The target was a MerR family transcriptional regulator from Actinomycetes.

Target sequence: MRVGDMAAATGVSPRLLRYYEEQGLLAPERSAAGQRLYAADDVERVARIRRLLDAGLSTTVIAQILACVCGGTGDVEPCLDPMLQEELARIDAKLAQLAEHRGRLEAIIEREEGTRSSGGTRRDPALLLASKR

Starting minibinder sequence: SSTSRLRNQLVLLKNFMSRLLRRLRRRAAEGGDDDLRRDIEQIEAAIRQLEELIRAVEALRAAGREPSEAEREEARRIMRRIHRMALRIIRRLR

Here is the predicted structure of the unmutated complex.
């Protein structure tokens, strides 16, 4: 099928389909006129790409997954488990970092709240908009 | 077609291996060892084998023939071995 039919079947724009090809996630053939020809299996492949992207995987990791020669729809080769485990570890590290950043901001906010409630500094009582306790 | 599907799988695996090769060569430029050099040689050989398979599939198509079940299974076996090798190499890089 040509790119227009592929876009209609997948809900993915022609530009995004070309991007997937550039990232090594699709390998459409070319017609005699040089036009991209997608196979029926490419519809399912695009759906799989989108699910993996929604899971937070990079296109580099997705290319590794899609290079697996396993039959069956939606299968992940057992040989890919270490890559998925490492990706989970990266996500866990990022979550810990964000939690730390959030905690630092909470501490700053609490100091600002305490300063306004306690009557503030000697020079700037007008900066305290909240009433005194 | 099944011939187009097999060709697509081979090309995707070759593209993946080519990306891995570029990553290994960058690492080697920073100071490689014998294990890294051996890994590069294995990836290069795998790419040549995949290129040979792609040419064979394209020749079958030009002759108006489909690959036999035995030919498809042999290609799958080769692709699985190559992919498994690539994953072992990737684990050592991490």
């Amino acid at each position: 099928m040509r790119v227009g039919d592929m876009a209609a079947a997948t809900g993915v724009s022609p530009r995004l389909l070309r991007y997937y090809e550039e990232q090594g996630l699709l390998a459409p053939e070319r017609s005699a006129a040089g036009q991209r020809l997608y196979a029926a299996d490419d519809v399912e492949r695009v759906a799989r790409i989108r699910r993996l992207l929604d899971a937070g995987l990079s296109t580099t990791v997705i290319a590794q997954i899609l290079a697996c020669v396993c039959g069956g729809t939606g299968d992940v080769e057992p040989c890919l488990d270490p890559m998925l485990q490492e990706e989970l570890a990266r996500i866990d590290a990022k979550l810990a970092q964000l939690a730390e950043h959030r905690g630092r901001l909470e501490a700053i906010i609490e100091r600002e709240e305490g300063t306004r409630s306690s009557g503030g500094t000697r020079r700037d009582p007008a900066l305290l908009l909240a009433s005194k306790r | 077609s099944s011939t187009s599907r097999l060709r697509n799988q081979l090309v995707l695996l070759k593209n993946f291996m080519s990306r891995l090769l570029r990553r290994l060569r960058r690492r080697a430029a920073e100071g490689g060892d014998d294990d890294l050099r051996r890994d590069i040689e294995q990836i290069e050989a795998a790419i040549r084998q995949l290129e040979e398979l792609i040419r064979a599939v394209e020749a079958l198509r030009a002759a108006g023939r489909e690959p036999s079940e035995a030919e498809r299974e042999e290609a799958r076996r080769i692709m699985r071995r190559i992919h498994r090798m690539a994953l072992r190499i990737i684990r050592r890089l991490r």

All structures and outcomes described here came from computational predictions, and none was measured.

The first step changed binder arginine 5 to alanine and arginine 76 to lysine. Arg5, in helix 1, had formed a salt bridge with target Asp41, and Arg76, in helix 3, had rested on target Val69. The pair was computed to be favorable and became the baseline. Ala5 made little contact, Lys76 reached target Val76 as well as Val69, and binder Arg19 gained a hydrogen bond to the backbone of target Glu22. The salt bridge seemed dispensable, though this step could not separate the two changes.

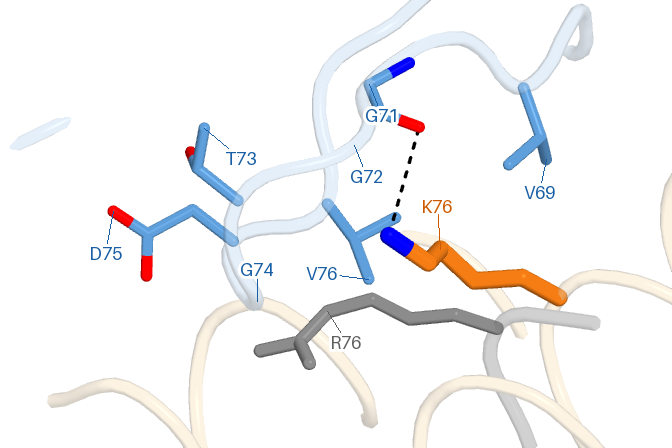
Arginine 76 (gray) to lysine (orange), with target Val69 and Gly71 through Val76 in blue. The close-ups each come from a single predicted structure, whose polar contacts are dashed; the text follows the consensus of the predictions, so the two can differ.

Next came asparagine 8 to glutamate in helix 1, where Asn8 had lightly brushed target Ala27, Glu29, Ala39, Asp42 and Arg45. This was computed to be strongly unfavorable. The binder could no longer be placed reliably, possibly because Glu29 and Asp42 repelled the added negative charge.

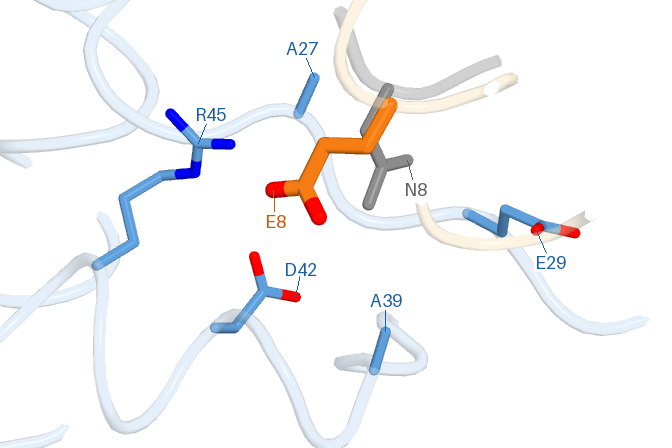
Asparagine 8 to glutamate, near target Glu29, Asp42 and Arg45.

Step 3 changed leucine 13 to asparagine, at a helix 1 position that had only grazed target Ala67. Computed to be favorable, it joined the baseline. Asn13 lay against Ala67 and hydrogen-bonded to its backbone, while binder Arg80 gained contact with target Val69, including a backbone hydrogen bond. The amide probably suited exposed backbone that leucine could not bond to.

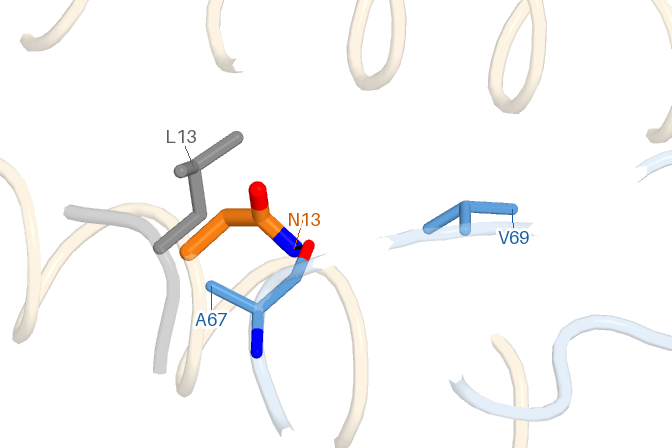
Leucine 13 to asparagine, beside target Ala67 and Val69.

Lysine 76 to aspartate replaced a binder side chain lying against target Val69 and Val76. The change was computed to be unfavorable. Asp76 kept only Val69, and binder Arg19 and Arg80 lost their bonds to the target backbone. A short acid likely fitted poorly beside the valines and the target's acidic Asp75.

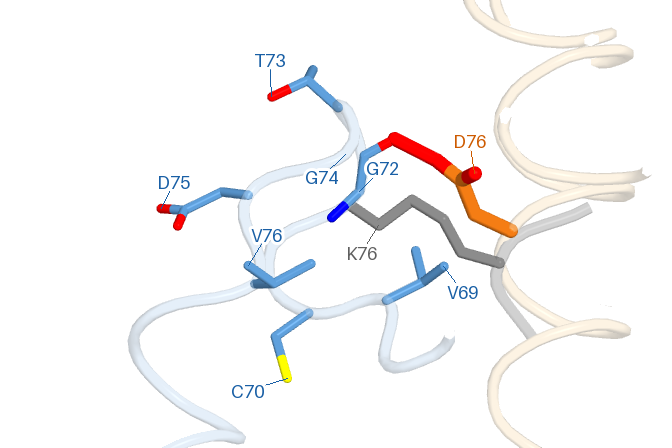
Lysine 76 to aspartate, with target Val69, Asp75 and Val76.

In step 5, leucine 20 to valine altered a helix 1 residue with no consistent target contact. The effect was computed to be roughly neutral, and the baseline stood. Val20 also stayed clear of the target. Gains elsewhere, including a hydrogen bond from binder Arg19 to target Thr60, may have offset losses that included the bonds from binder Arg19 and Arg80 to the target backbone.

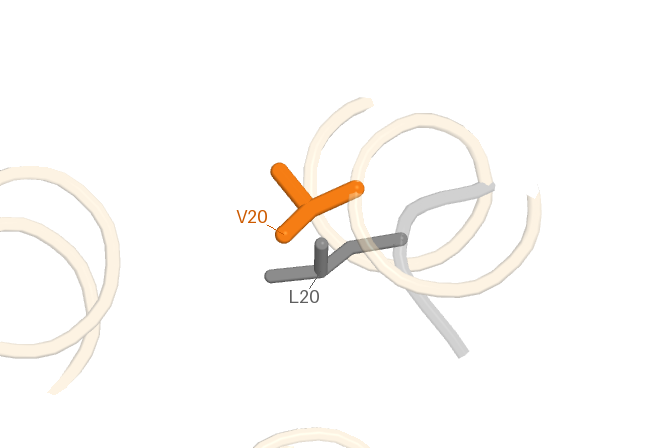
Leucine 20 to valine, with no target residue close enough to show.

Alanine 5 to aspartate followed, where binder Ala5 had just reached target Asp41. It was computed to be unfavorable. Asp5 put a negative charge close to Asp41, and binder Arg19 lost its bond to target Glu22. Repulsion was the likely cause, since both arginine and alanine had been accommodated here.

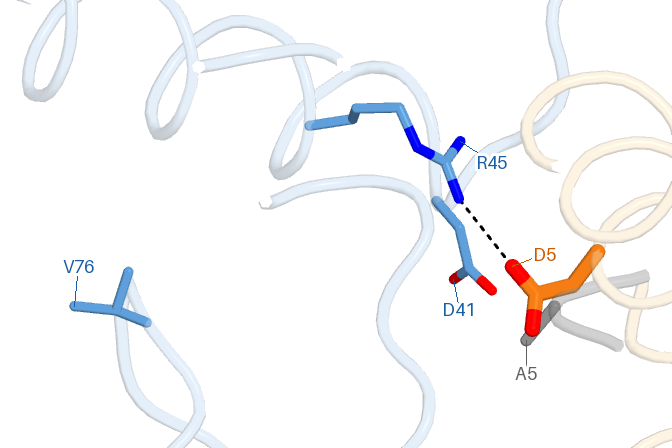
Alanine 5 to aspartate, near target Asp41, Arg45 and Val76.

Step 7 changed lysine 76 to leucine, at the binder's contact with target Val69 and Val76. This was computed to be about neutral, so lysine stayed. Leu76 touched target Val69 and Gly72, suggesting that nonpolar contact with this loop could serve without a positive charge.

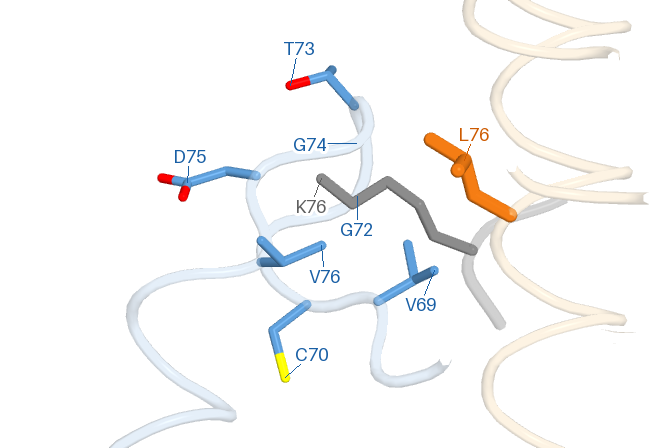
Lysine 76 to leucine, with target Val69, Gly72 and Val76.

Two helix 1 changes then came together, glutamine 9 to asparagine and arginine 19 to isoleucine. Gln9 had hydrogen-bonded to the backbone of target Leu66 and touched Val69 and Val76, while Arg19 had bonded to target Glu22 and leaned on Gln23. The combination was computed to be unfavorable. Both new residues made only marginal contact, and binder Arg80 and His83 lost hydrogen bonds to the target. The shorter side chains probably lacked reach, but neither could be blamed alone.

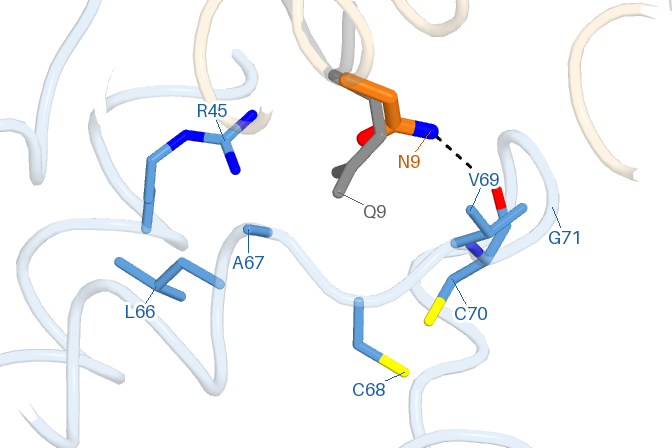
Glutamine 9 to asparagine, near target Arg45 and Leu66 through Gly71.

Step 9, lysine 76 to arginine, put the binder's starting residue back where lysine had met target Val69 and Val76. The reversal was computed to be unfavorable. Arg76 kept Val69 and bonded to the backbone of target Gly72, but lost target Val76, and binder Arg80 lost its bond to Val69. The broader guanidinium group may have fitted the loop less well, which suggested that lysine had contributed in the first step.

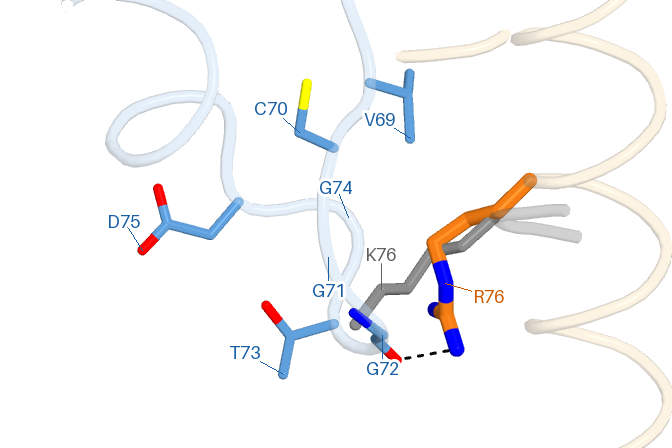
Lysine 76 to arginine, beside target Val69 through Asp75.

Leucine 12 to methionine changed a helix 1 residue nestled against target Leu25, Leu26 and Arg45. It was computed to be unfavorable. Met12 kept both leucines and traded Arg45 for target Ala27 and Leu66, while binder Arg80 lost its bond to target Val69. Branched leucine perhaps filled this largely nonpolar patch better than the more flexible methionine.

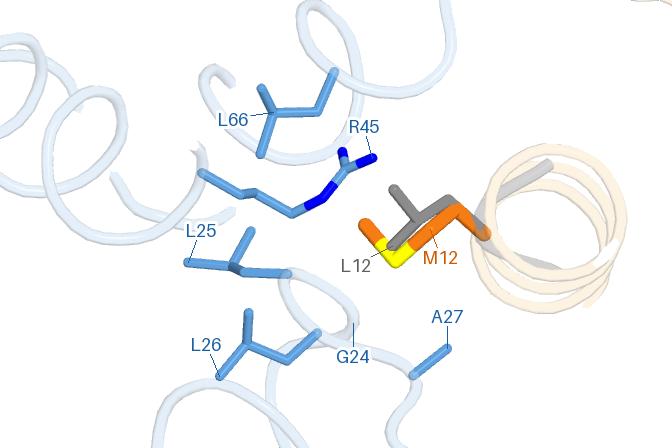
Leucine 12 to methionine, among target Leu25, Leu26, Ala27, Arg45 and Leu66.

Step 11 combined leucine 6 to asparagine in helix 1 with arginine 80 to methionine in helix 3. Leu6 had skimmed target Val76, and Arg80 had touched target Val69 and bonded to its backbone. Together they were computed to be strongly unfavorable, and no dependable binding arrangement emerged. Lost nonpolar surface or lost hydrogen bonding could have contributed, but the cause remained unresolved.

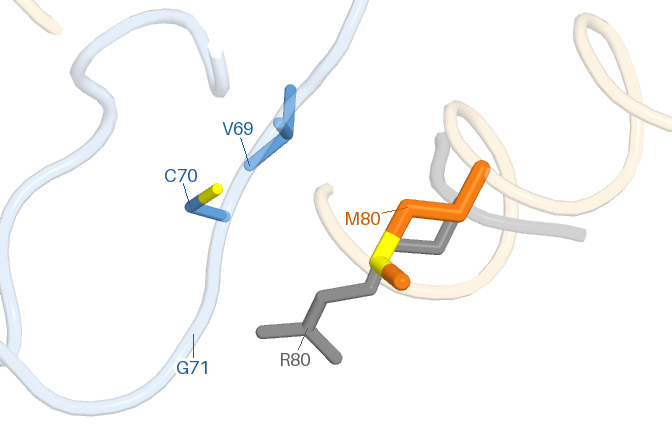
Arginine 80 to methionine, overlaid on the earlier pose beside target Val69, Cys70 and Gly71.

The next change was glutamine 9 to isoleucine, where binder Gln9 had bonded to target Leu66 and lain against Val69 and Val76. This was computed to be unfavorable. Ile9 retained only Val69. As with asparagine earlier, the backbone bond disappeared, so the site appeared to need both glutamine's length and its amide.

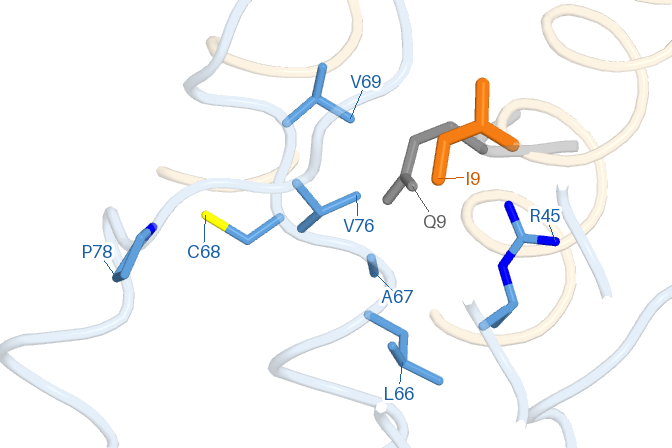
Glutamine 9 to isoleucine, with target Leu66, Val69 and Val76.

Step 13 changed histidine 83 to glutamine in helix 3. His83 had hydrogen-bonded to the backbone of target Gln64 and rested against Ala67 and Cys68. The result was computed to be unfavorable. Gln83 still touched Cys68 but bonded instead to the backbones of target Ala67 and Val69. Those bonds apparently did not make up for the ring's fit and its link to Gln64.

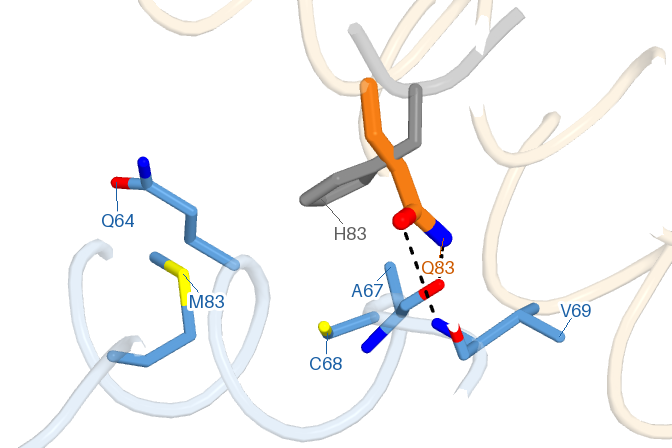
Histidine 83 to glutamine, near target Gln64, Ala67, Cys68 and Val69.

Histidine 83 to proline was then paired with arginine 94 to lysine. Binder His83 had engaged target Gln64, Ala67 and Cys68, and the binder's terminal Arg94 had sat near the like charge of target Arg90. The pair was computed to be unfavorable. Pro83 lost the Gln64 bond, Lys94 only grazed target Glu86, and the binder shifted, taking its Lys76 and Met79 off target Val69. Proline may have distorted helix 3, although its effect was not isolated.

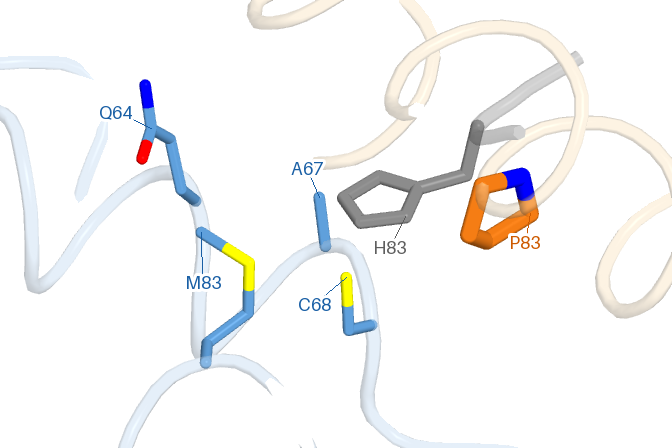
Histidine 83 to proline, with target Gln64, Ala67, Cys68 and Met83.

In step 15, arginine 72 to isoleucine replaced a helix 3 residue in faint contact with target Gly74. The change was computed to be strongly favorable and entered the baseline. Ile72 settled against Gly74, and binder Glu69 and Glu73 both met target Thr73. Contact with target Arg45 passed from binder Leu12 to Asn8. A compact nonpolar side chain probably let the helix lie closer to this glycine-rich loop.

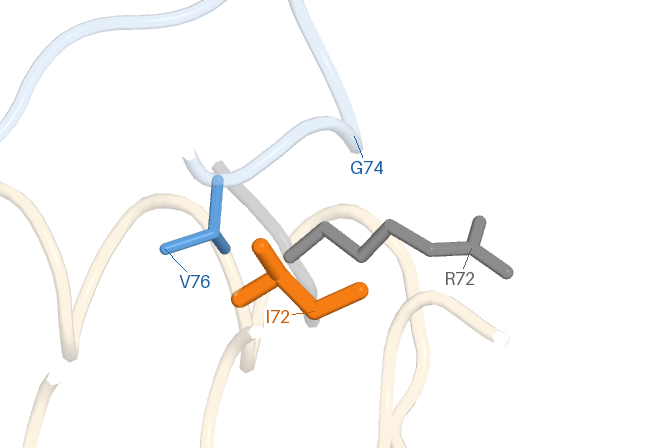
Arginine 72 to isoleucine, beside target Gly74 and Val76.

Lysine 76 to phenylalanine came next, with histidine 83 to isoleucine. In this baseline, binder Lys76 had touched target Val69, Asp75 and Val76 and bonded to the backbones of Gly71, Gly72 and Asp75. Binder His83 had bonded to target Gln64 and touched Ala67, Cys68 and Met83. These changes were computed to be unfavorable. The binder took a different pose, with Phe76 against target Ile91, Lys94 and Leu95, and Ile83 against target Leu84, Glu87 and Leu88. Exchanging hydrogen-bonding groups for hydrophobic ones may have drawn it to this other surface.

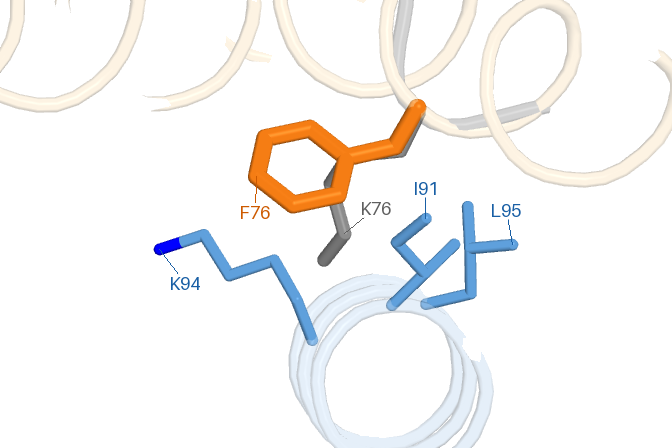
Lysine 76 to phenylalanine, with the old binder overlaid on the new pose near target Ile91, Lys94 and Leu95.

Step 17 changed arginine 7 to lysine in helix 1 and glutamate 69 to alanine in helix 3. Arg7 had bonded to the backbone of target Ala27 and lain along Glu29, and Glu69 had touched target Thr73. The net effect was computed to be roughly neutral, and neither change was kept. Lys7 formed a salt bridge with Glu29 and binder Asn8 took up a bond to Ala27, perhaps compensating as binder Ala69 largely withdrew from Thr73.

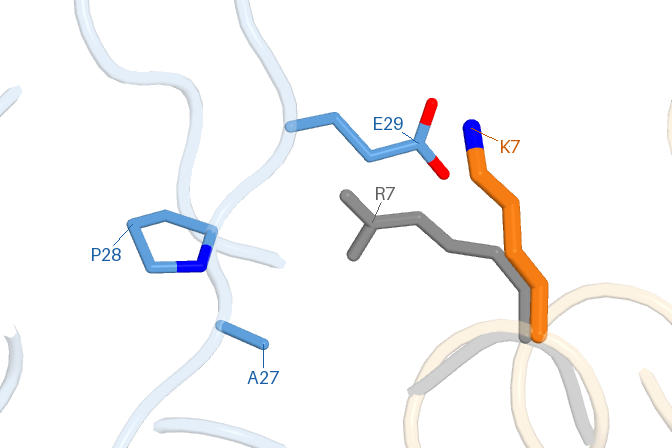
Arginine 7 to lysine, near target Ala27, Pro28 and Glu29.

The best design was the baseline from step 15, computed to be far more favorable than the start, with a confidently predicted interface. It carried arginine 5 to alanine, leucine 13 to asparagine, arginine 72 to isoleucine and arginine 76 to lysine.

Final sequence: SSTSALRNQLVLNKNFMSRLLRRLRRRAAEGGDDDLRRDIEQIEAAIRQLEELIRAVEALRAAGREPSEAEIEEAKRIMRRIHRMALRIIRRLR

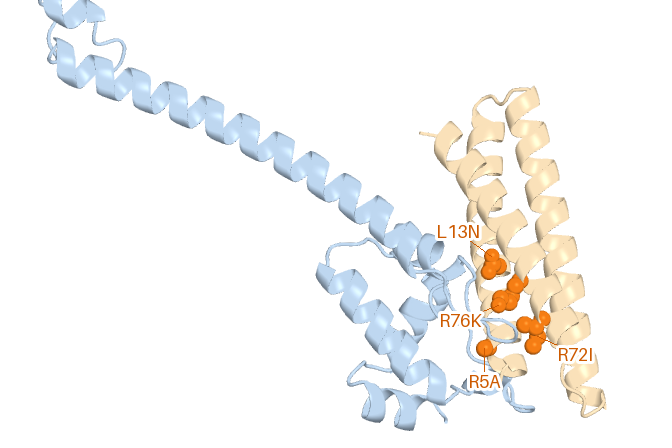
The final complex, with the target pale blue, the binder pale orange and the changed side chains as orange spheres.

Overall, the predictions favored a binder that combined close nonpolar contact with hydrogen bonds to the target's backbone. On helix 1, they preferred Leu12 against target Leu25 through Ala27, the long amide of Gln9 at target Leu66, and Asn13 at target Ala67. Binder Phe16 and Arg19 extended this face, though neither was changed alone. On helix 3, they favored compact, nonpolar Ile72 at target Gly74, the His83 ring by target Gln64 and Cys68, and Lys76 along the target loop from Val69 to Val76, where leucine had done about as well in an earlier baseline.

The predictions disfavored acids at binder positions 5, 8 and 76, all near target carboxylates, along with isoleucine at 9, methionine at 12, arginine at 76 and glutamine at 83. Paired changes also argued against Asn6 with Met80, Asn9 with Ile19, Pro83 with Lys94, and Phe76 with Ile83 in the binder, without showing which member of each pair was responsible.